How does a binder hold a surface where oily side chains sit among amides, charges and exposed backbone? The hydrophobic groups want to be covered, while every polar group that gives up water needs a new partner. That was the problem posed by a site on an alpha/beta hydrolase from Chryseobacterium, and the binder facing it was a nanobody. Every structure and effect I describe came from computational prediction of the interface, and none was measured.

The target sequence was: MKKQIDSLMKKGIKAGNITVVGTSQGGYIAQYVSYYEKNPQLKFVFIGATFKDDSPEKDKNFRLYGRILSITEKSDDGHVPLSQEQRFIRSDIKEFKEIELNTGLNHGFLFKALNDWIIPAKDWASRN

The starting nanobody was: QVQLQESGGGLVQAGGSLRLSCAASGSSYRPYYMGWYRQAPGKQREFVAISREEKTLYAGSVKGRFTISRDNAKNTVYLQMNSLEPEDTAVYYCNVEVKKTAYWGQGTQVTVSA

Modelled complex:
Amino acid sequence: MKKQIDSLMKKGIKAGNITVVGTSQGGYIAQYVSYYEKNPQLKFVFIGATFKDDSPEKDKNFRLYGRILSITEKSDDGHVPLSQEQRFIRSDIKEFKEIELNTGLNHGFLFKALNDWIIPAKDWASRN
Amino acid sequence: QVQLQESGGGLVQAGGSLRLSCAASGSSYRPYYMGWYRQAPGKQREFVAISREEKTLYAGSVKGRFTISRDNAKNTVYLQMNSLEPEDTAVYYCNVEVKKTAYWGQGTQVTVSA
């Protein structure tokens, strides 16, 4: 994923016009793309993608960069809002929005084309 | 067992200010994070601000207008809300973590009239 983003920018696509969307484990990967790119103009949408982690040996230097929308579902056990994840340092985030859905669908909310997450994600991608 | 007492909500005119408070009691342990969320009628609950390990994070919609602060001696978090807009109208919820357990306040209503 990082190589694809770097290639787009080498072709002249502005970072602010690139949005990385990740769901579940794809969202974990997208978080590491945010960290390794360190570009404040890149946009990210993390959907059902924040894992609870209580290991003290996780990457303590991990930081998120860029413009981040985090979408979580209240009924989705084992996933927590990104703003509450203890291992992340978010001091370098340029812009942040987080919403919590209450669909009752557990992790299954990702398998339905719900406006509850599609509309916020589309709006985030369209931001200047 | 942690109890949260929120205060400071109310009705203000657009452009006005309010200061919310949330005091955590019932534990000898200092909260790891303390923060604020809000929910307007018919909308999803959204993150407002969090204070964690001397770091702060704000939602983009409130950055520059709202300020979170903590008094660790009192286990109290504050949200100073300036330049309030009608879009800030919501129930504001305190959220804290003590010993890896998250706790939520009952909410305090903030209403911003045009």

I number each chain sequentially, without an antibody numbering scheme. In the starting model, the nanobody's framework lay along a target strand, with binder Arg45, Phe47 and Gly60 pairing backbone to backbone with target Glu100, Glu98 and Phe96, respectively. On a neighbouring helix, target Gln84 formed hydrogen bonds with binder Tyr33, Tyr37 and Asn95. This design was the initial running best, and each round altered whichever design then held that place.

In round one, valine in place of Leu57, in the binder's CDR2, lowered predicted affinity. Leucine had rested against target Phe96, whereas the valine variant could not be placed reliably on the target. Valine is shorter and branches next to the backbone, so it may have lacked the reach for that hydrophobic surface.

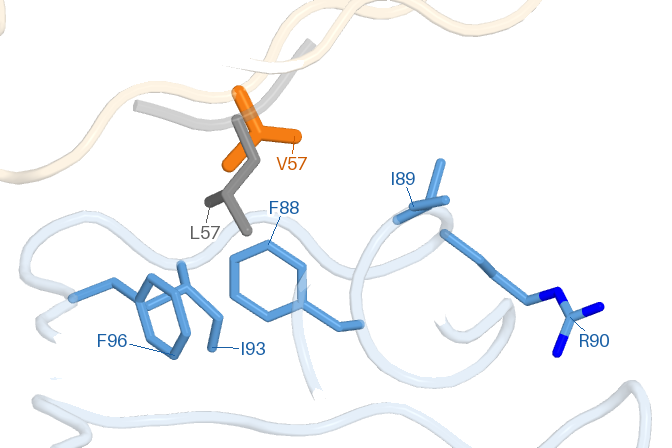
Valine (orange) in place of binder Leu57 (gray), with target residues in blue, including Phe88, Ile89, Ile93 and Phe96. These views use one predicted model apiece and draw its polar contacts as dashes; a bond that most other predictions lack is treated as absent in the text.

Round two put tyrosine in place of binder Leu57, and this was predicted to underperform the running best by a wide margin. Where leucine had met target Phe96, there was now no dependable binding geometry. Extra size alone was evidently no remedy, and I suspect that a rigid ring with a polar tip was hard to accommodate.

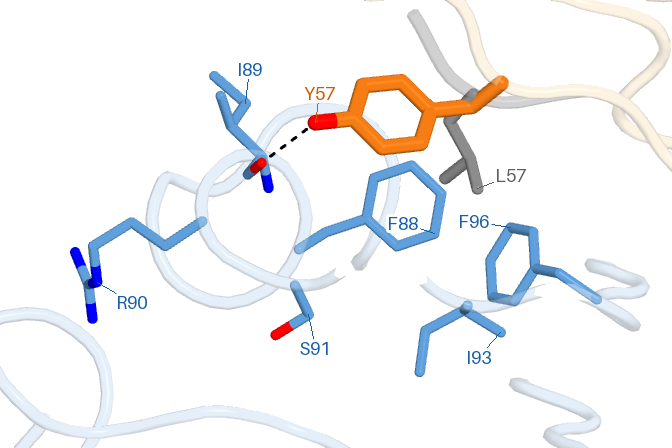
Tyrosine in place of binder Leu57, with target residues including Phe88, Ile89, Ile93 and Phe96.

Against the running best, the round three variant, with lysine in place of Tyr58 in CDR2, lost on predicted affinity. The tyrosine had only grazed target Phe96, yet with lysine the arrangement of the complex became uncertain. So faint a contact hardly explained the loss. Perhaps the ring supported the nanobody's own structure.

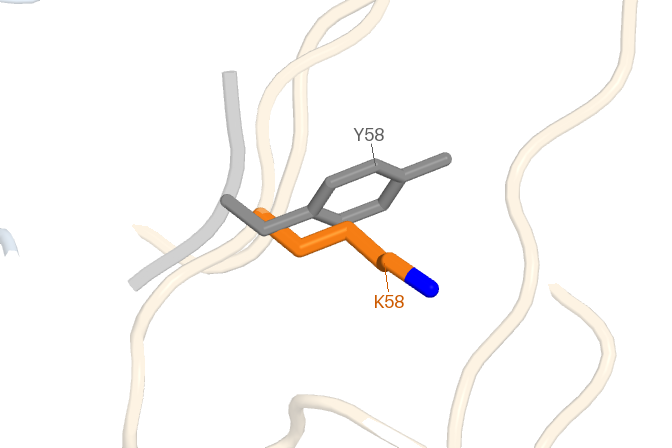
Lysine in place of binder Tyr58, with no target residue near enough to draw.

In round four, phenylalanine in place of Glu97, in the binder's CDR3, reduced computed affinity. Glutamate had sat at the fringe of target Gln84 and Gln86, and the variant gave no trustworthy placement. A phenyl ring offers amides no conventional hydrogen bond, so it may have suited that polar neighbourhood poorly.

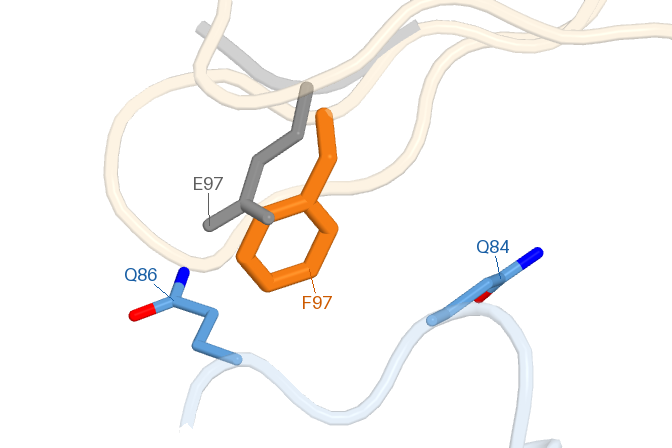
Phenylalanine in place of binder Glu97, overlaid on the earlier design's pose beside target Gln84 and Gln86.

Round five brought aspartate in place of binder Tyr58, which fell short of the running best in modelled affinity. The tyrosine's glancing contact with target Phe96 gave way to an unresolved binding mode. Since both a positive and a negative side chain had now done worse, the missing tyrosine seemed a likelier cause than the sign of the charge.

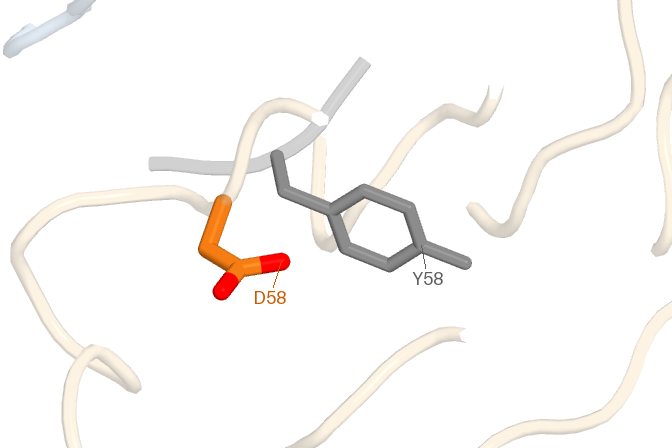
Aspartate in place of binder Tyr58, with no target residue within drawing range.

Compared with the running best, isoleucine in place of binder Tyr58 lost on expected affinity in round six. The light touch on target Phe96 had no counterpart I could inspect, because the new complex was too uncertain. Isoleucine is hydrophobic, so oiliness alone apparently could not replace what tyrosine supplied.

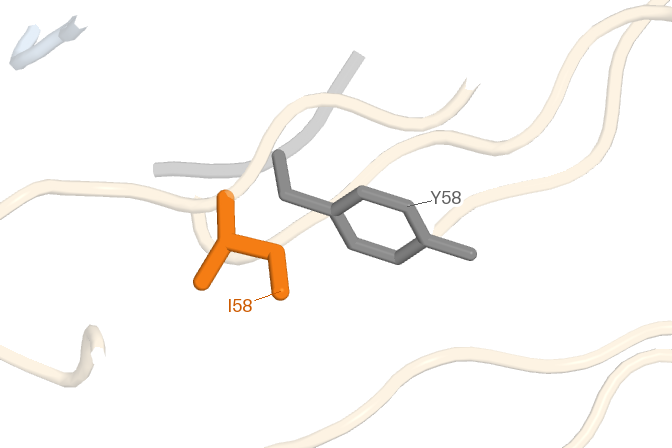
Isoleucine in place of binder Tyr58, with no target residue close enough to appear.

In round seven, histidine in place of binder Tyr58 weakened predicted binding. Histidine kept an aromatic ring where tyrosine had brushed target Phe96, but a smaller, more polar one, and the model settled on no convincing orientation. Taken together, the substitutions here suggested that tyrosine's particular size and shape mattered, possibly within the nanobody itself.

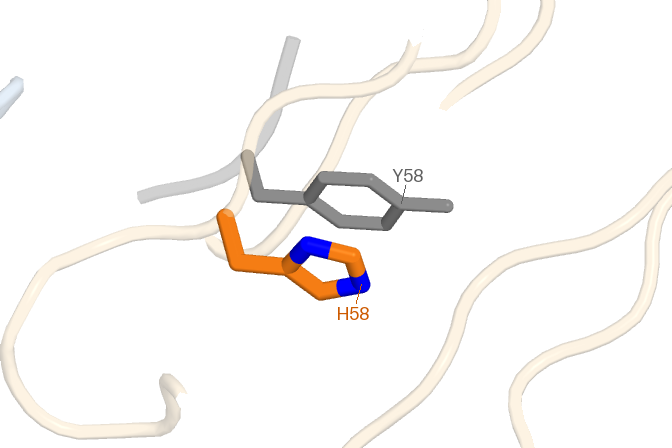
Histidine in place of binder Tyr58, with the target too distant to be drawn.

Round eight put methionine in place of binder Leu57, and it was predicted to outperform the running best. Leucine had leaned on target Phe96, while methionine lay against target Phe88. Elsewhere, binder Phe47 also gained contact with Phe88, and binder Tyr32 formed a hydrogen bond to target Gln86. A long, unbranched, flexible side chain plausibly followed this surface better than leucine, short valine or rigid tyrosine could. Met57 was carried forward.

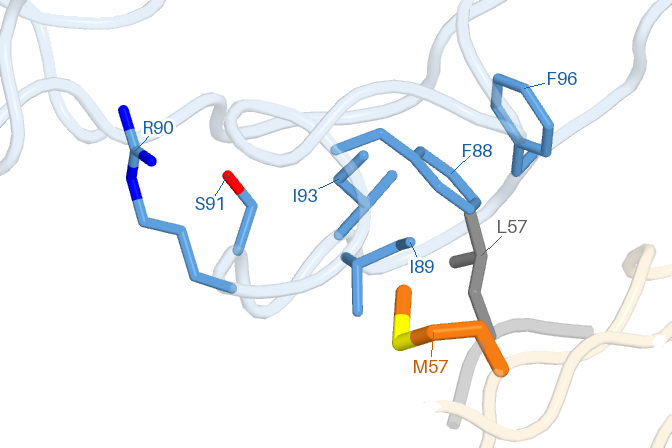
Methionine in place of binder Leu57, with target residues including Phe88, Ile89, Ile93 and Phe96.

Against that running best, the round nine variant, with alanine in place of Thr56 in CDR2, won on predicted affinity. Neither residue made lasting contact with the target, and binder Gln44 actually lost its packing against target Ile99 and a hydrogen bond to the backbone of target Asp116. The contacts therefore did not explain the gain, although removing a branched side chain might have let the loop settle differently. Ala56 was kept alongside Met57.

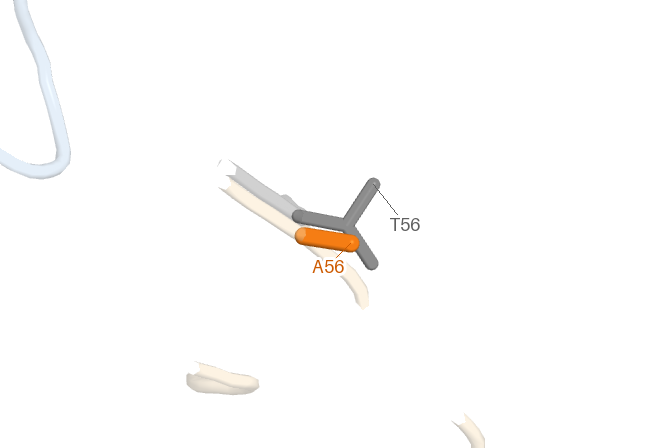
Alanine in place of binder Thr56, with no target residue near enough to show.

In round ten, arginine in place of Lys55 in CDR2 lowered modelled affinity. Lysine had donated a hydrogen bond to the backbone of target Ile89. Arginine preserved that bond and added packing against target Ile89 and Arg90, so a fuller set of contacts did not mean a better design. One possible cost was bringing its positively charged group close to another arginine.

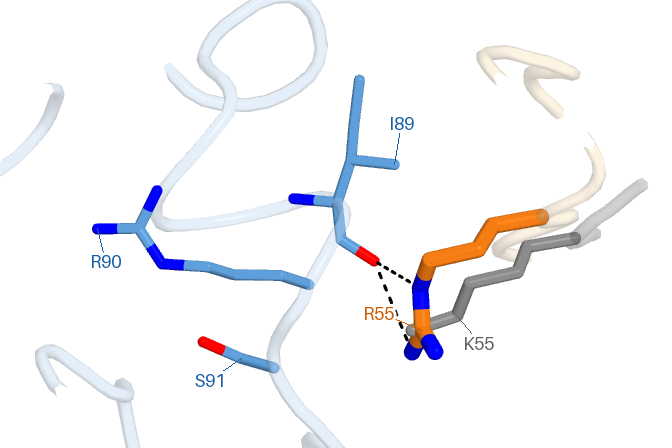
Arginine in place of binder Lys55, beside target Ile89, Arg90 and Ser91.

Round eleven introduced asparagine in place of Ile50 in CDR2, and its predicted affinity fell far below that of the running best. Isoleucine had only skimmed target Ser83, Gln84 and Phe88, but with asparagine no credible docking remained. My inference is that Ile50 filled hydrophobic space beside the target helix, where an amide would shed water without finding suitable partners.

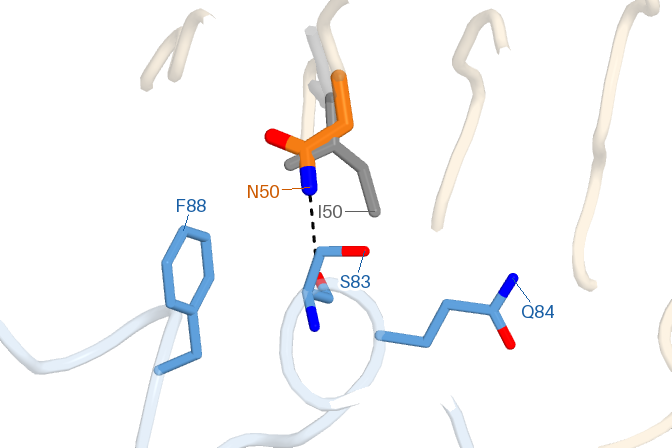
Asparagine in place of binder Ile50, beside target Ser83, Gln84 and Phe88.

Set against the running best, asparagine in place of Tyr33 in CDR1 lost on computed affinity in round twelve. Tyrosine had both hydrogen-bonded to target Gln84 and packed against it. Asparagine made a hydrogen bond to that residue's backbone but gave up the packing, which suggested that covering the glutamine mattered as well as bonding to it.

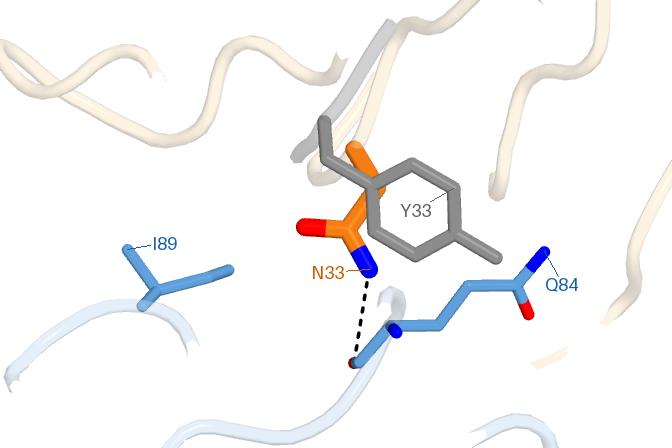
Asparagine in place of binder Tyr33, beside target Gln84 and Ile89.

In round thirteen, leucine in place of binder Met57 sharply lowered predicted affinity. Methionine had pressed against target Phe88, and restoring leucine left the nanobody without a well-defined position. This reinforced the case for a flexible chain here. Because the variant differed from the starting design only by Ala56, it also hinted that the alanine's benefit depended on having methionine next door.

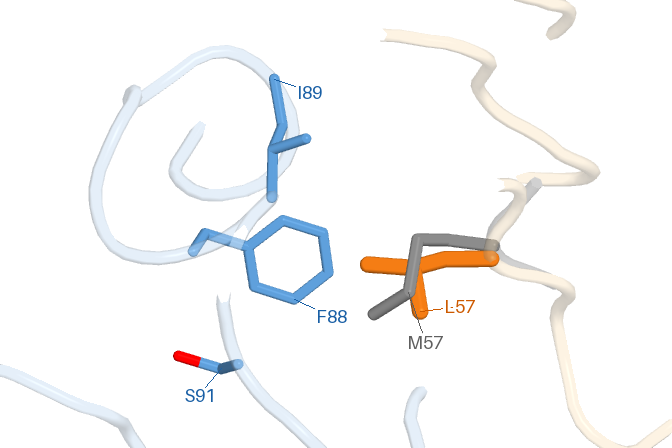
Leucine in place of binder Met57, beside target Phe88, Ile89 and Ser91.

Round fourteen put threonine in place of Tyr32 in CDR1, and this surpassed the running best in expected affinity. The tyrosine's hydrogen bond to target Gln86 disappeared, and threonine made no persistent contact of its own. However, binder Gln44 regained its packing against target Ile99, binder Ile50 settled onto target Phe88, and binder Arg52 gained a hydrogen bond to the backbone of target Gln84. Removing a bulky ring may have let the rest of the interface seat more closely. Thr32 was carried forward.

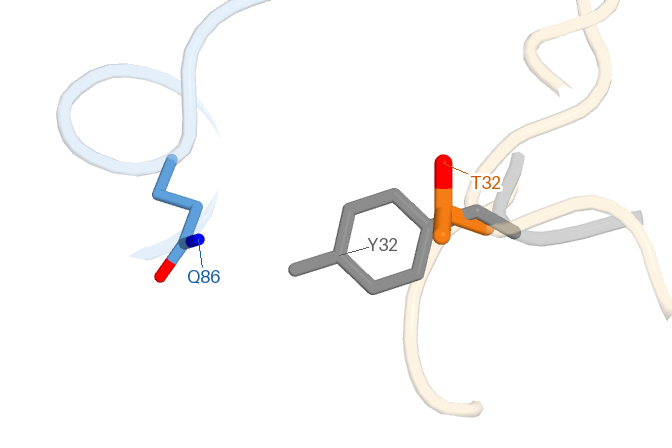
Threonine in place of binder Tyr32, beside target Gln86.

Against the running best, the round fifteen variant, with arginine in place of binder Tyr33, roughly tied on predicted affinity. Like tyrosine, arginine hydrogen-bonded to target Gln84 and lay against it. It added a bond to that residue's backbone, but binder Asn95 lost its own bond to Gln84, so gain and loss may have cancelled. Unlike asparagine, arginine seemed long enough to preserve the packing. Tyr33 stayed.

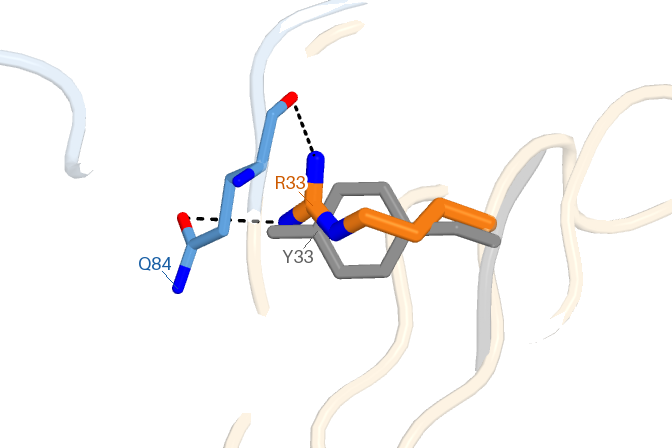
Arginine in place of binder Tyr33, beside target Gln84.

The best design overall carried threonine in place of Tyr32, alanine in place of Thr56 and methionine in place of Leu57. It was predicted to bind far better than the starting nanobody, and its interface was modelled with confidence.

Its sequence was: QVQLQESGGGLVQAGGSLRLSCAASGSSYRPTYMGWYRQAPGKQREFVAISREEKAMYAGSVKGRFTISRDNAKNTVYLQMNSLEPEDTAVYYCNVEVKKTAYWGQGTQVTVSA

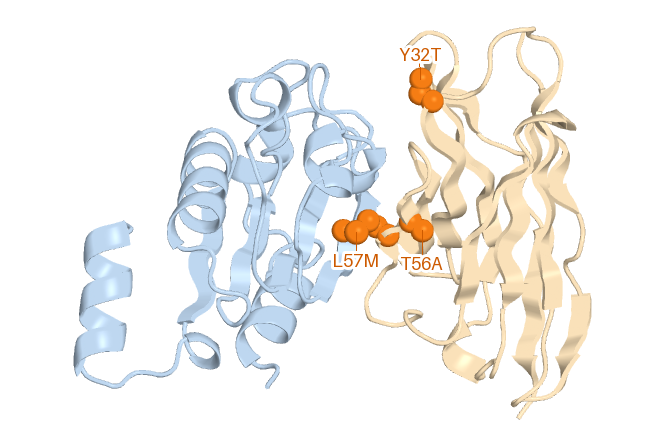
The whole final complex, with the target pale blue, the binder pale orange and the side chains that differ from the start as orange spheres.

So what did this target want from a binder? Along the target strand, the favoured model kept the backbone pairing from binder Arg45, Phe47 and Gly60. Arg45 also formed a salt bridge with target Glu100, despite the nearby positive charge of target Lys74, and binder Gln44 lay across target Ile99 to Leu101. Those framework positions were never varied, so their importance was inferred from the structure alone.

Over the hydrophobic patch, the predictions favoured flexible methionine at binder position 57, which finally touched target Phe88, Ile89 and Ile93, with nonpolar Ile50 and aromatic Phe47 of the binder joining it around Phe88. At target Gln84, they favoured a side chain at binder position 33 that could both pack and hydrogen-bond, either tyrosine or arginine, accompanied by polar partners at binder Tyr37 and Asn95. Around these contacts, they preferred small residues, threonine at binder position 32 and alanine at 56, the latter in the company of Met57.

On the binder, the predictions argued against branched or aromatic residues at position 57, asparagine at 33 or 50, arginine at 55, phenylalanine at 97 and every tested replacement of Tyr58. They favoured a good fit across the whole interface over any single added contact, even when that meant giving up a hydrogen bond at the edge.